Designing a minibinder against Rhodothermus thymidine kinase

The target is thymidine kinase from Rhodothermus sp.: MPMEPLILRHGGSVGWIEVICGSMFSGKTEELIRRLRRAQIARQRVEVFKPRMDRRYSETDVVSHDENALRSTPVDSAEQILLLADSADVVGIDEAQFFDMTLVDVCQQLANDGKRVIVAGLDQEYMGRPLEPMPQFMAVAEYVTKLHAICAVCGAPANHSQRLTDEEGRVVLGAADRYEPRCRRCFQPPRPTSTSSLKAPAPAATAPRPELP

The starting design is a minibinder of 70 residues: GLSRAAQHLIPLADVFWDKLGGLSEEDFEEFLKNIPDASEEEQVQEFVDFFRKHGVSEEIIQEMVREALQ

In silico complex, binder last:
């Protein structure tokens, strides 16, 4: 008789979803790499994906510094991940906040197909509002790890990405020097000027999402 | 290769890492590298023995194993 507990895995094995979320500077990508590295050491087949932000970023990136370097594959849509990850045991997704809600359906299908899925992404935009699709991932995932940075003002755990400029709305790739981590007490989201009210005319959905032309 | 429960114990160790009593990254990586081709029960026992050797509490070990065998 097989020693495996077949009863616990009747009808084929299923995988699961892990979420790594938090502010900028909280170490999400480093934690993603750490988990993927361990899977690779355990001889699992690992694939890593990221959204293609700009055509200048069409090249794969090395995400590890050892002999078994991990390479992230830029994709134009979540659906591409289904095809590209077919043979993988473990699927990593970085910068998940730049995908639309289709990514949640894709990851659910990958997990239902027996894969370990690890999703890393920013869970709040610069105004401190939840940033899709991360809340949806946090709701459906089996495991959620919320990371904190260190507040640049007071040193407490920080979960906000404080924008340091008065620049509105635009996503500037590689603009990490325009932000710093802040805790709830020290966080100062942009607020309307003296002409504002609780009904201030905020643009709809000002999340820092990639809106490529 | 790795059985399903053994594959699941890896993320459980990642999730529980702060509770594993200061287990070193190098020791765990070396362990993962050397897991034998064996039955699921044998591989799970390898994890249990490893965690026990490195001072992880029985409560945490049993919680991880229970989850991995679901």

The site spans two kinds of target surface. Its strands present Trp16, Glu18, Arg116 and Tyr143, while a helix presents Arg34, Arg35, Arg38, Ile41 and Ala42, followed by Arg43 and Gln44 in a loop. At the start, the binder's first helix reaches both surfaces, and its second lies against the target helix. All structures and changes in binding described here are computed, with none measured at the bench. Each round alters the baseline, the best design so far, and every change is to the binder.

1. What happens when Gln7Asn, Val15Tyr and Trp17Tyr enter the first helix together? The design scores below the start, which remains the baseline. Asn7 and Tyr15 touch target Gln44 and Tyr143, respectively, but Tyr17 loses the tryptophan's contact with target Arg38, and binder Asp14 loses its salt bridge to target Arg116. Either loss could matter, though no single change can be blamed.

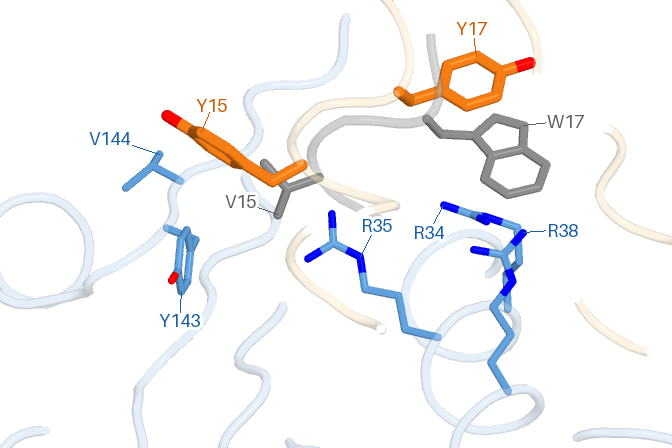
Val15Tyr and Trp17Tyr are shown with target Arg38 and Tyr143, with old side chains in gray, new ones in orange and target residues in blue. In every panel, a dashed line is a polar contact in that particular model; some don't hold up in repeat predictions, and the text doesn't count them.

2. How does Pro11Phe, in the middle of that helix, fare alone? It gives a better predicted binder and joins the baseline. The proline rested on target Trp16 and Arg116, whereas the phenylalanine meets Glu18, Arg116 and Tyr143. The binder also shifts, and its Lys33 and Ile35 gain backbone hydrogen bonds to target Arg43. The benefit may come from this repositioning, or from relieving a helix of proline, as much as from the ring.

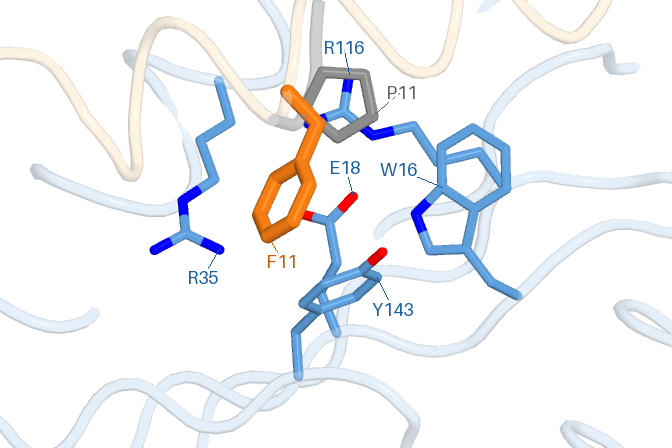
Pro11Phe is shown among target Trp16, Glu18, Arg116 and Tyr143.

3. What about His8Trp, one turn away? This change is expected to help, and it is carried forward. Histidine lay against target Trp16 and hydrogen bonded to target Tyr143; tryptophan keeps only the first contact. Meanwhile binder Phe11 reaches target Trp16, so a cluster of aromatic rings may make up for the missing bond.

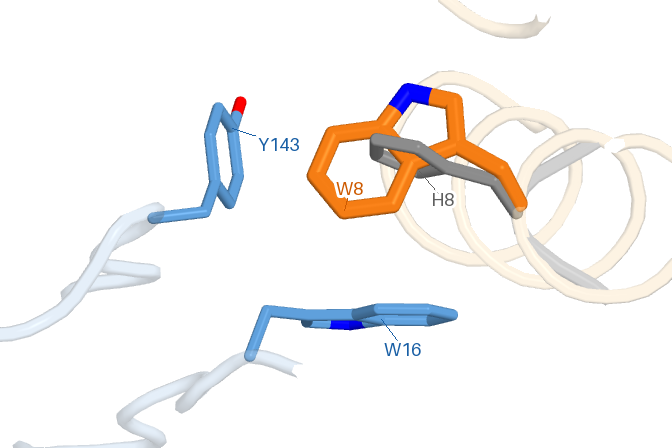
His8Trp appears beside target Trp16 and Tyr143.

4. What follows from Arg4Ile in the first helix, Lys33Glu in the second and Ile35Leu in the loop beyond? The result scores far below the baseline. Arg4 lay on target Trp16, while isoleucine only grazes the target's N-terminal stretch. Positions 33 and 35 keep their backbone bonds to target Arg43, but Glu33 lacks the lysine's contact with target Ile41. Lost packing at either 4 or 33 is a plausible cause.

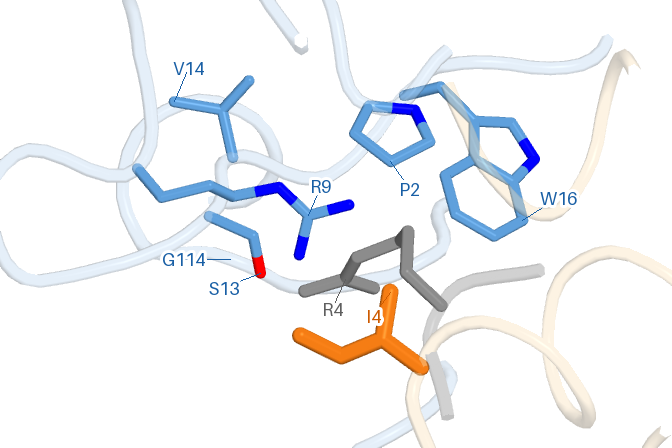
Arg4Ile is drawn with target Pro2, Arg9, Ser13 and Trp16.

5. Where do Phe11Leu, Trp17Asp and Lys33Tyr leave the design? It scores about level with the baseline, which stays in place. Leu11 covers the same target residues as phenylalanine, plus Arg116. Asp17 trades packing on target Arg38 for salt bridges to Arg34 and Arg38, and Tyr33 lets go of target Ile41. Position 11 apparently needs no ring, and the arginines seem to accept either an aromatic face or an opposite charge.

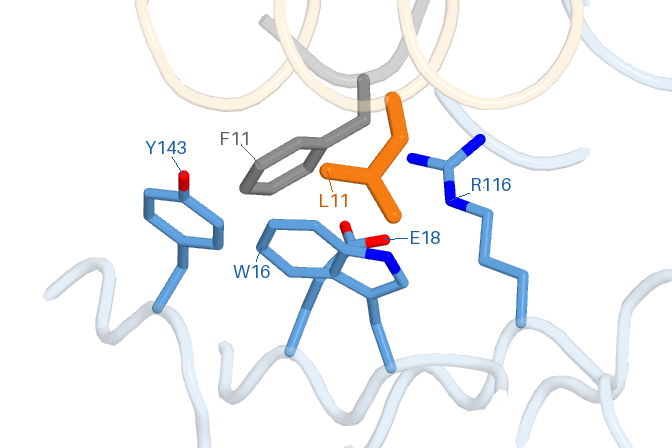
Phe11Leu is shown with target Trp16, Glu18, Arg116 and Tyr143.

6. What should we expect of Trp8Met, Leu32Gln and Ile35Glu? Together they make a far poorer predicted binder. In the baseline, Trp8 touches target Trp16, Leu32 sits against target Arg38 and Ala42, and Ile35 bonds through its backbone to target Arg43. The variant cannot be placed reliably on the target, so there are no new contacts to read. Making a nonpolar contact like Leu32 polar could be costly, but that is conjecture.

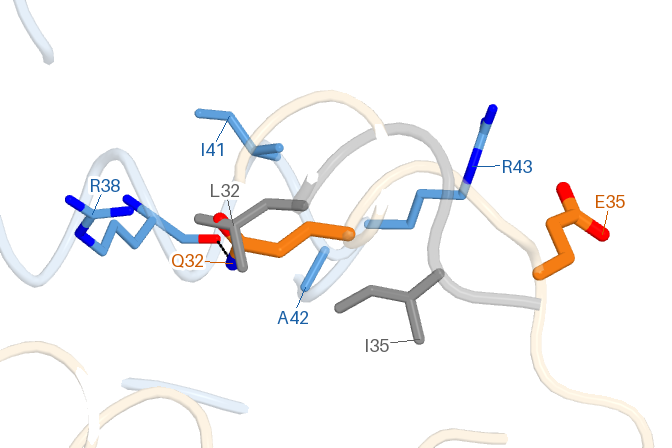
Leu32Gln and Ile35Glu appear with target Arg38, Ile41, Ala42 and Arg43.

7. What does Arg4Tyr do by itself? It is predicted to be tolerated, with no clear gain, so Arg4 stays. Tyrosine keeps the contact with target Trp16, adds Arg9, Gly11 and Gly12, and hydrogen bonds to the Gly11 backbone. Elsewhere, both backbone bonds to target Arg43 disappear, so gains at one edge may be cancelled at the other.

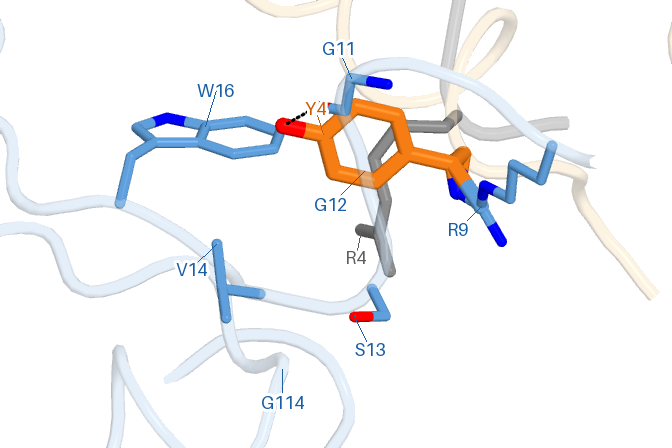
Arg4Tyr is drawn with target Arg9, Gly11, Gly12 and Trp16.

8. And Leu2Ser, in the binder's opening loop? This single change is predicted to be very damaging. Leucine rested against target Gln44, and serine instead hydrogen bonds to the backbone of target Ala42. A small polar group, which could bond to water just as well, probably cannot replace the surface that leucine covers.

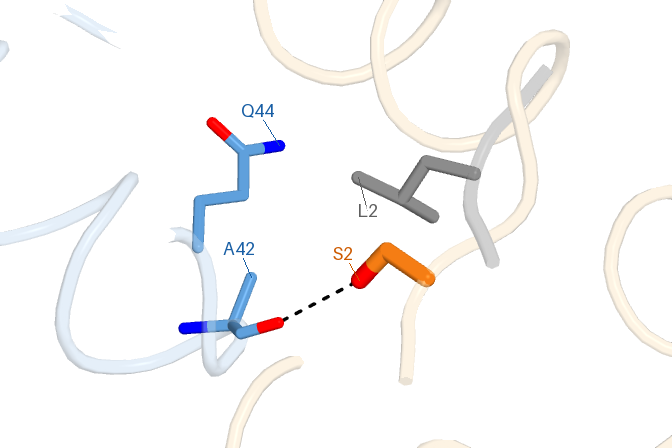
Leu2Ser is shown beside target Ala42 and Gln44.

9. How do Trp8His, Phe16Asn and Ser24Pro play out? Predicted binding is about the same, and the baseline stands. His8 stays on target Trp16 and recovers its hydrogen bond to target Tyr143, while Asn16 gives up the phenylalanine's packing on that tyrosine. Loop position 24 has no lasting contact before or after. The gain and loss may simply balance.

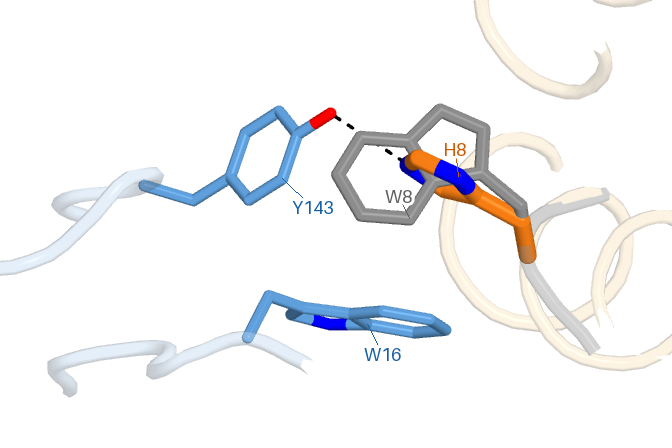
Trp8His appears with target Trp16 and Tyr143.

10. What if Trp8His comes with Arg4Ile and Ile10Phe instead? This design is expected to be a much weaker binder. His8 again bonds to target Tyr143, but position 4 leaves target Trp16 for Ser13 and Gly114. Where Ile10 hardly reached the target, Phe10 presses on its Arg38 and Ala39, and the binder shifts, with its Asp14 losing contacts to target Arg34 and Arg35. The added bulk may displace the helix, although Arg4Ile is also a suspect after round 4.

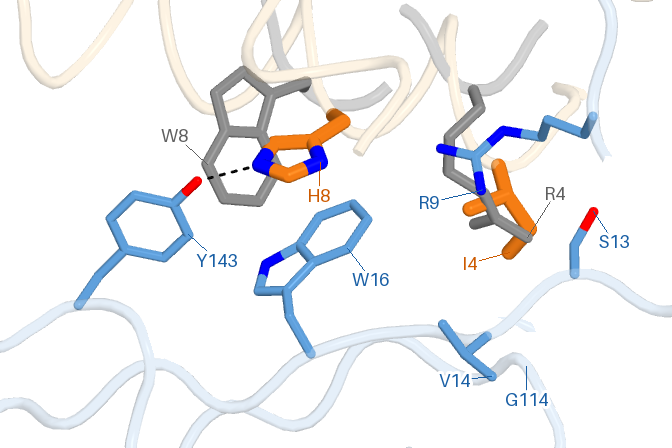
Arg4Ile and Trp8His are shown with target Ser13, Trp16, Gly114 and Tyr143.

11. How does the site respond to three glutamates, Phe16Glu, Lys33Glu and Gln62Glu? The set is expected to hurt. Glu16 only brushes target Tyr143, where phenylalanine packed; Glu33 loses target Ile41; and position 62, in the fourth helix, stays off the interface. None forms a salt bridge, which suggests that negative charge needs careful placement even on a site rich in arginine.

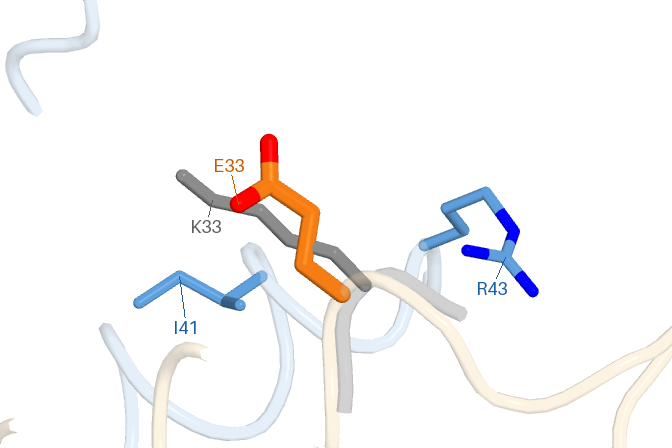
Lys33Glu is drawn beside target Ile41 and Arg43.

12. What comes of Gln7Val in the first helix? It scores below the baseline. Glutamine only skimmed target Trp16 and Gln44, and valine packs against both, so the contacts do not explain the result. Valine's weaker preference for helices is one possibility.

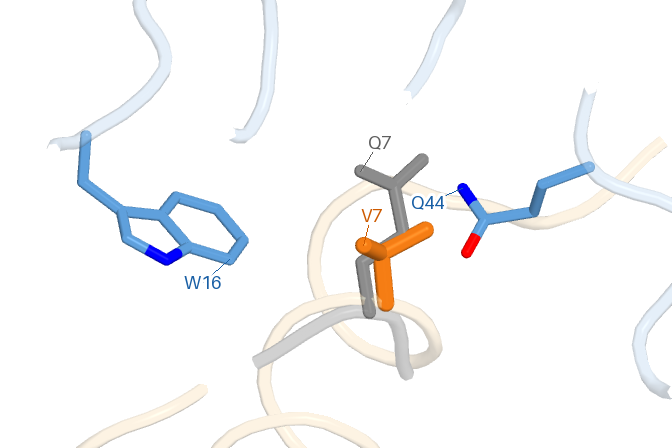
Gln7Val is shown with target Trp16 and Gln44.

13. What of Trp8His combined with Phe11Ala and Ser57Pro? The design scores far above the baseline, and all three changes are carried forward. His8 keeps target Trp16 and bonds to Tyr143. Ala11 touches target Trp16 and Arg116, giving up the ring's contacts with Glu18 and Tyr143. Binder Val15 now reaches that glutamate, and binder Leu12 and Glu67 pack on that tyrosine, as though a small residue lets its neighbors settle in. Position 57 makes no steady contact either way, though proline might stiffen its loop. The credit cannot be divided among the three.

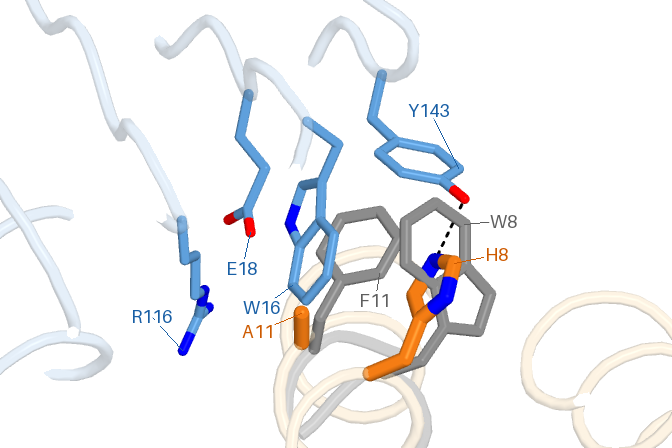
Phe11Ala and Trp8His appear among target Trp16, Glu18, Arg116 and Tyr143.

14. What do Arg4Ile, Ala11Phe and Leu12Ile do to this baseline? They yield a far poorer predicted binder. Ile4 touches target Ser13 but cannot supply the arginine's hydrogen bond to the backbone of target Gly114. Phe11 moves onto target Glu18, Arg35 and Tyr143, while Ile12 loses the leucine's hold on that tyrosine and binder Asp14 loses its bridge to target Arg116. This fits crowding at position 11, though either companion change could also be responsible.

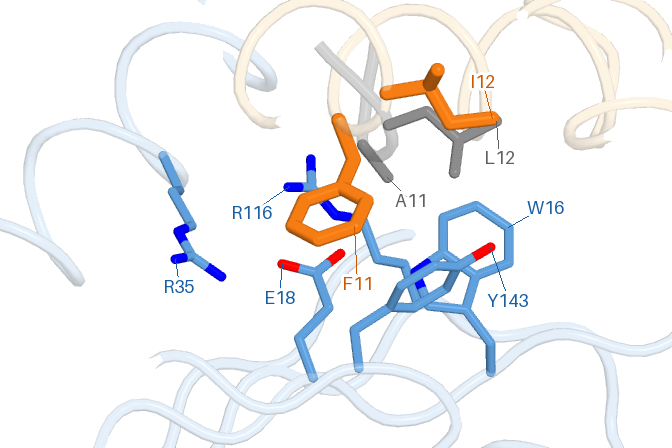
Ala11Phe and Leu12Ile are drawn with target Glu18, Arg35, Arg116 and Tyr143.

15. How does the second helix take Leu32Tyr? The change is expected to hurt badly. Tyrosine keeps the leucine's contacts with target Arg38 and Ala42 and adds Ile41. However, binder Leu2, Trp17 and Ile35 lose their respective contacts with target Gln44, Arg38 and Arg43. The larger ring seems to fit only at the expense of the surrounding interface.

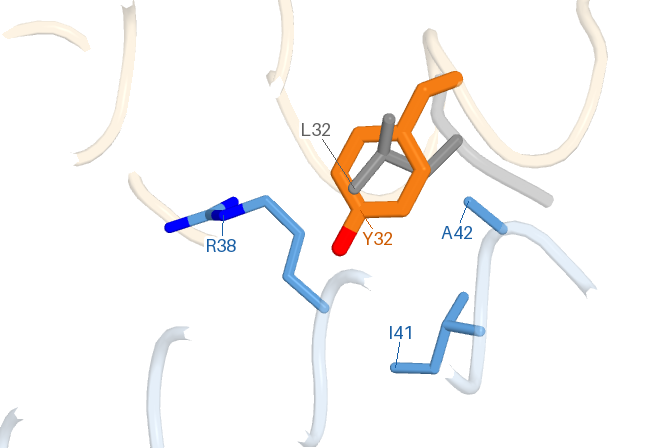
Leu32Tyr is shown against target Arg38, Ile41 and Ala42.

16. What is the effect of Val15Gln, facing the target's strands? The variant is expected to be a weaker binder. Valine packed on target Glu18 and Tyr143; glutamine keeps the tyrosine and hydrogen bonds to target Glu18 and Thr145. Those bonds may not repay the cost of stripping water from polar groups and fixing a flexible side chain.

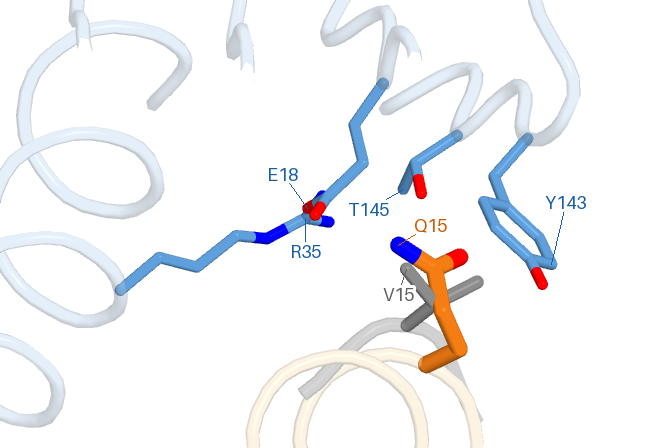
Val15Gln appears with target Glu18, Tyr143 and Thr145.

17. Where does His8Tyr land? It is predicted to be tolerated, scoring about the same, and the baseline keeps histidine. Tyrosine likewise lies on target Trp16 and hydrogen bonds to target Tyr143, with some added packing there. The two polar rings appear to do much the same job.

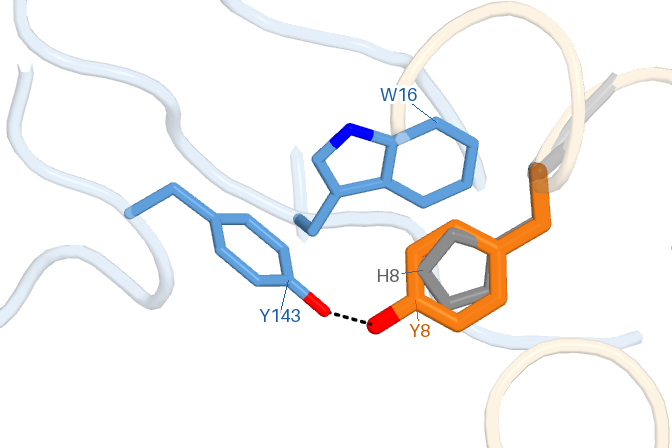
His8Tyr is drawn beside target Trp16 and Tyr143.

The best design overall is the one from round 13: GLSRAAQHLIALADVFWDKLGGLSEEDFEEFLKNIPDASEEEQVQEFVDFFRKHGVPEEIIQEMVREALQ

It scores far above the start, and its interface is predicted with confidence. Because position 8 returns to histidine, it differs from the start only by Pro11Ala and Ser57Pro.

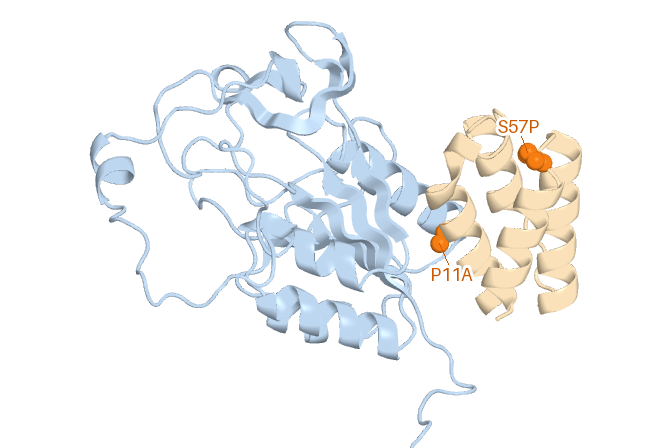
The final complex is shown with the target in pale blue, the binder in pale orange and the side chains that differ from the start as orange spheres.

So what does this target want from a binder? Along its strands, the predictions favor an aromatic ring at binder position 8 against target Trp16, with histidine or tyrosine also bonding to target Tyr143. They favor a small residue at 11, at least alongside His8 and Pro57, followed by nonpolar Leu12 and Val15. Toward the target's helix and loop, the favored design sets Asp14 among the arginines, lays Trp17 and Phe28 on target Arg38, and offers the backbone at 33 and 35 to target Arg43. The leucines at 2 and 32 have the clearest support, since the lone replacement tried at each sharply lowers predicted binding.

The predictions argue against a small polar residue at binder position 2, a bulky ring at 32, valine at 7 and glutamine at 15. Less certainly, because these never appear alone, they disfavor isoleucine at 4 and glutamates that find no charged partner. In general, they favor preserving the fit across both surfaces over adding a contact at any one spot.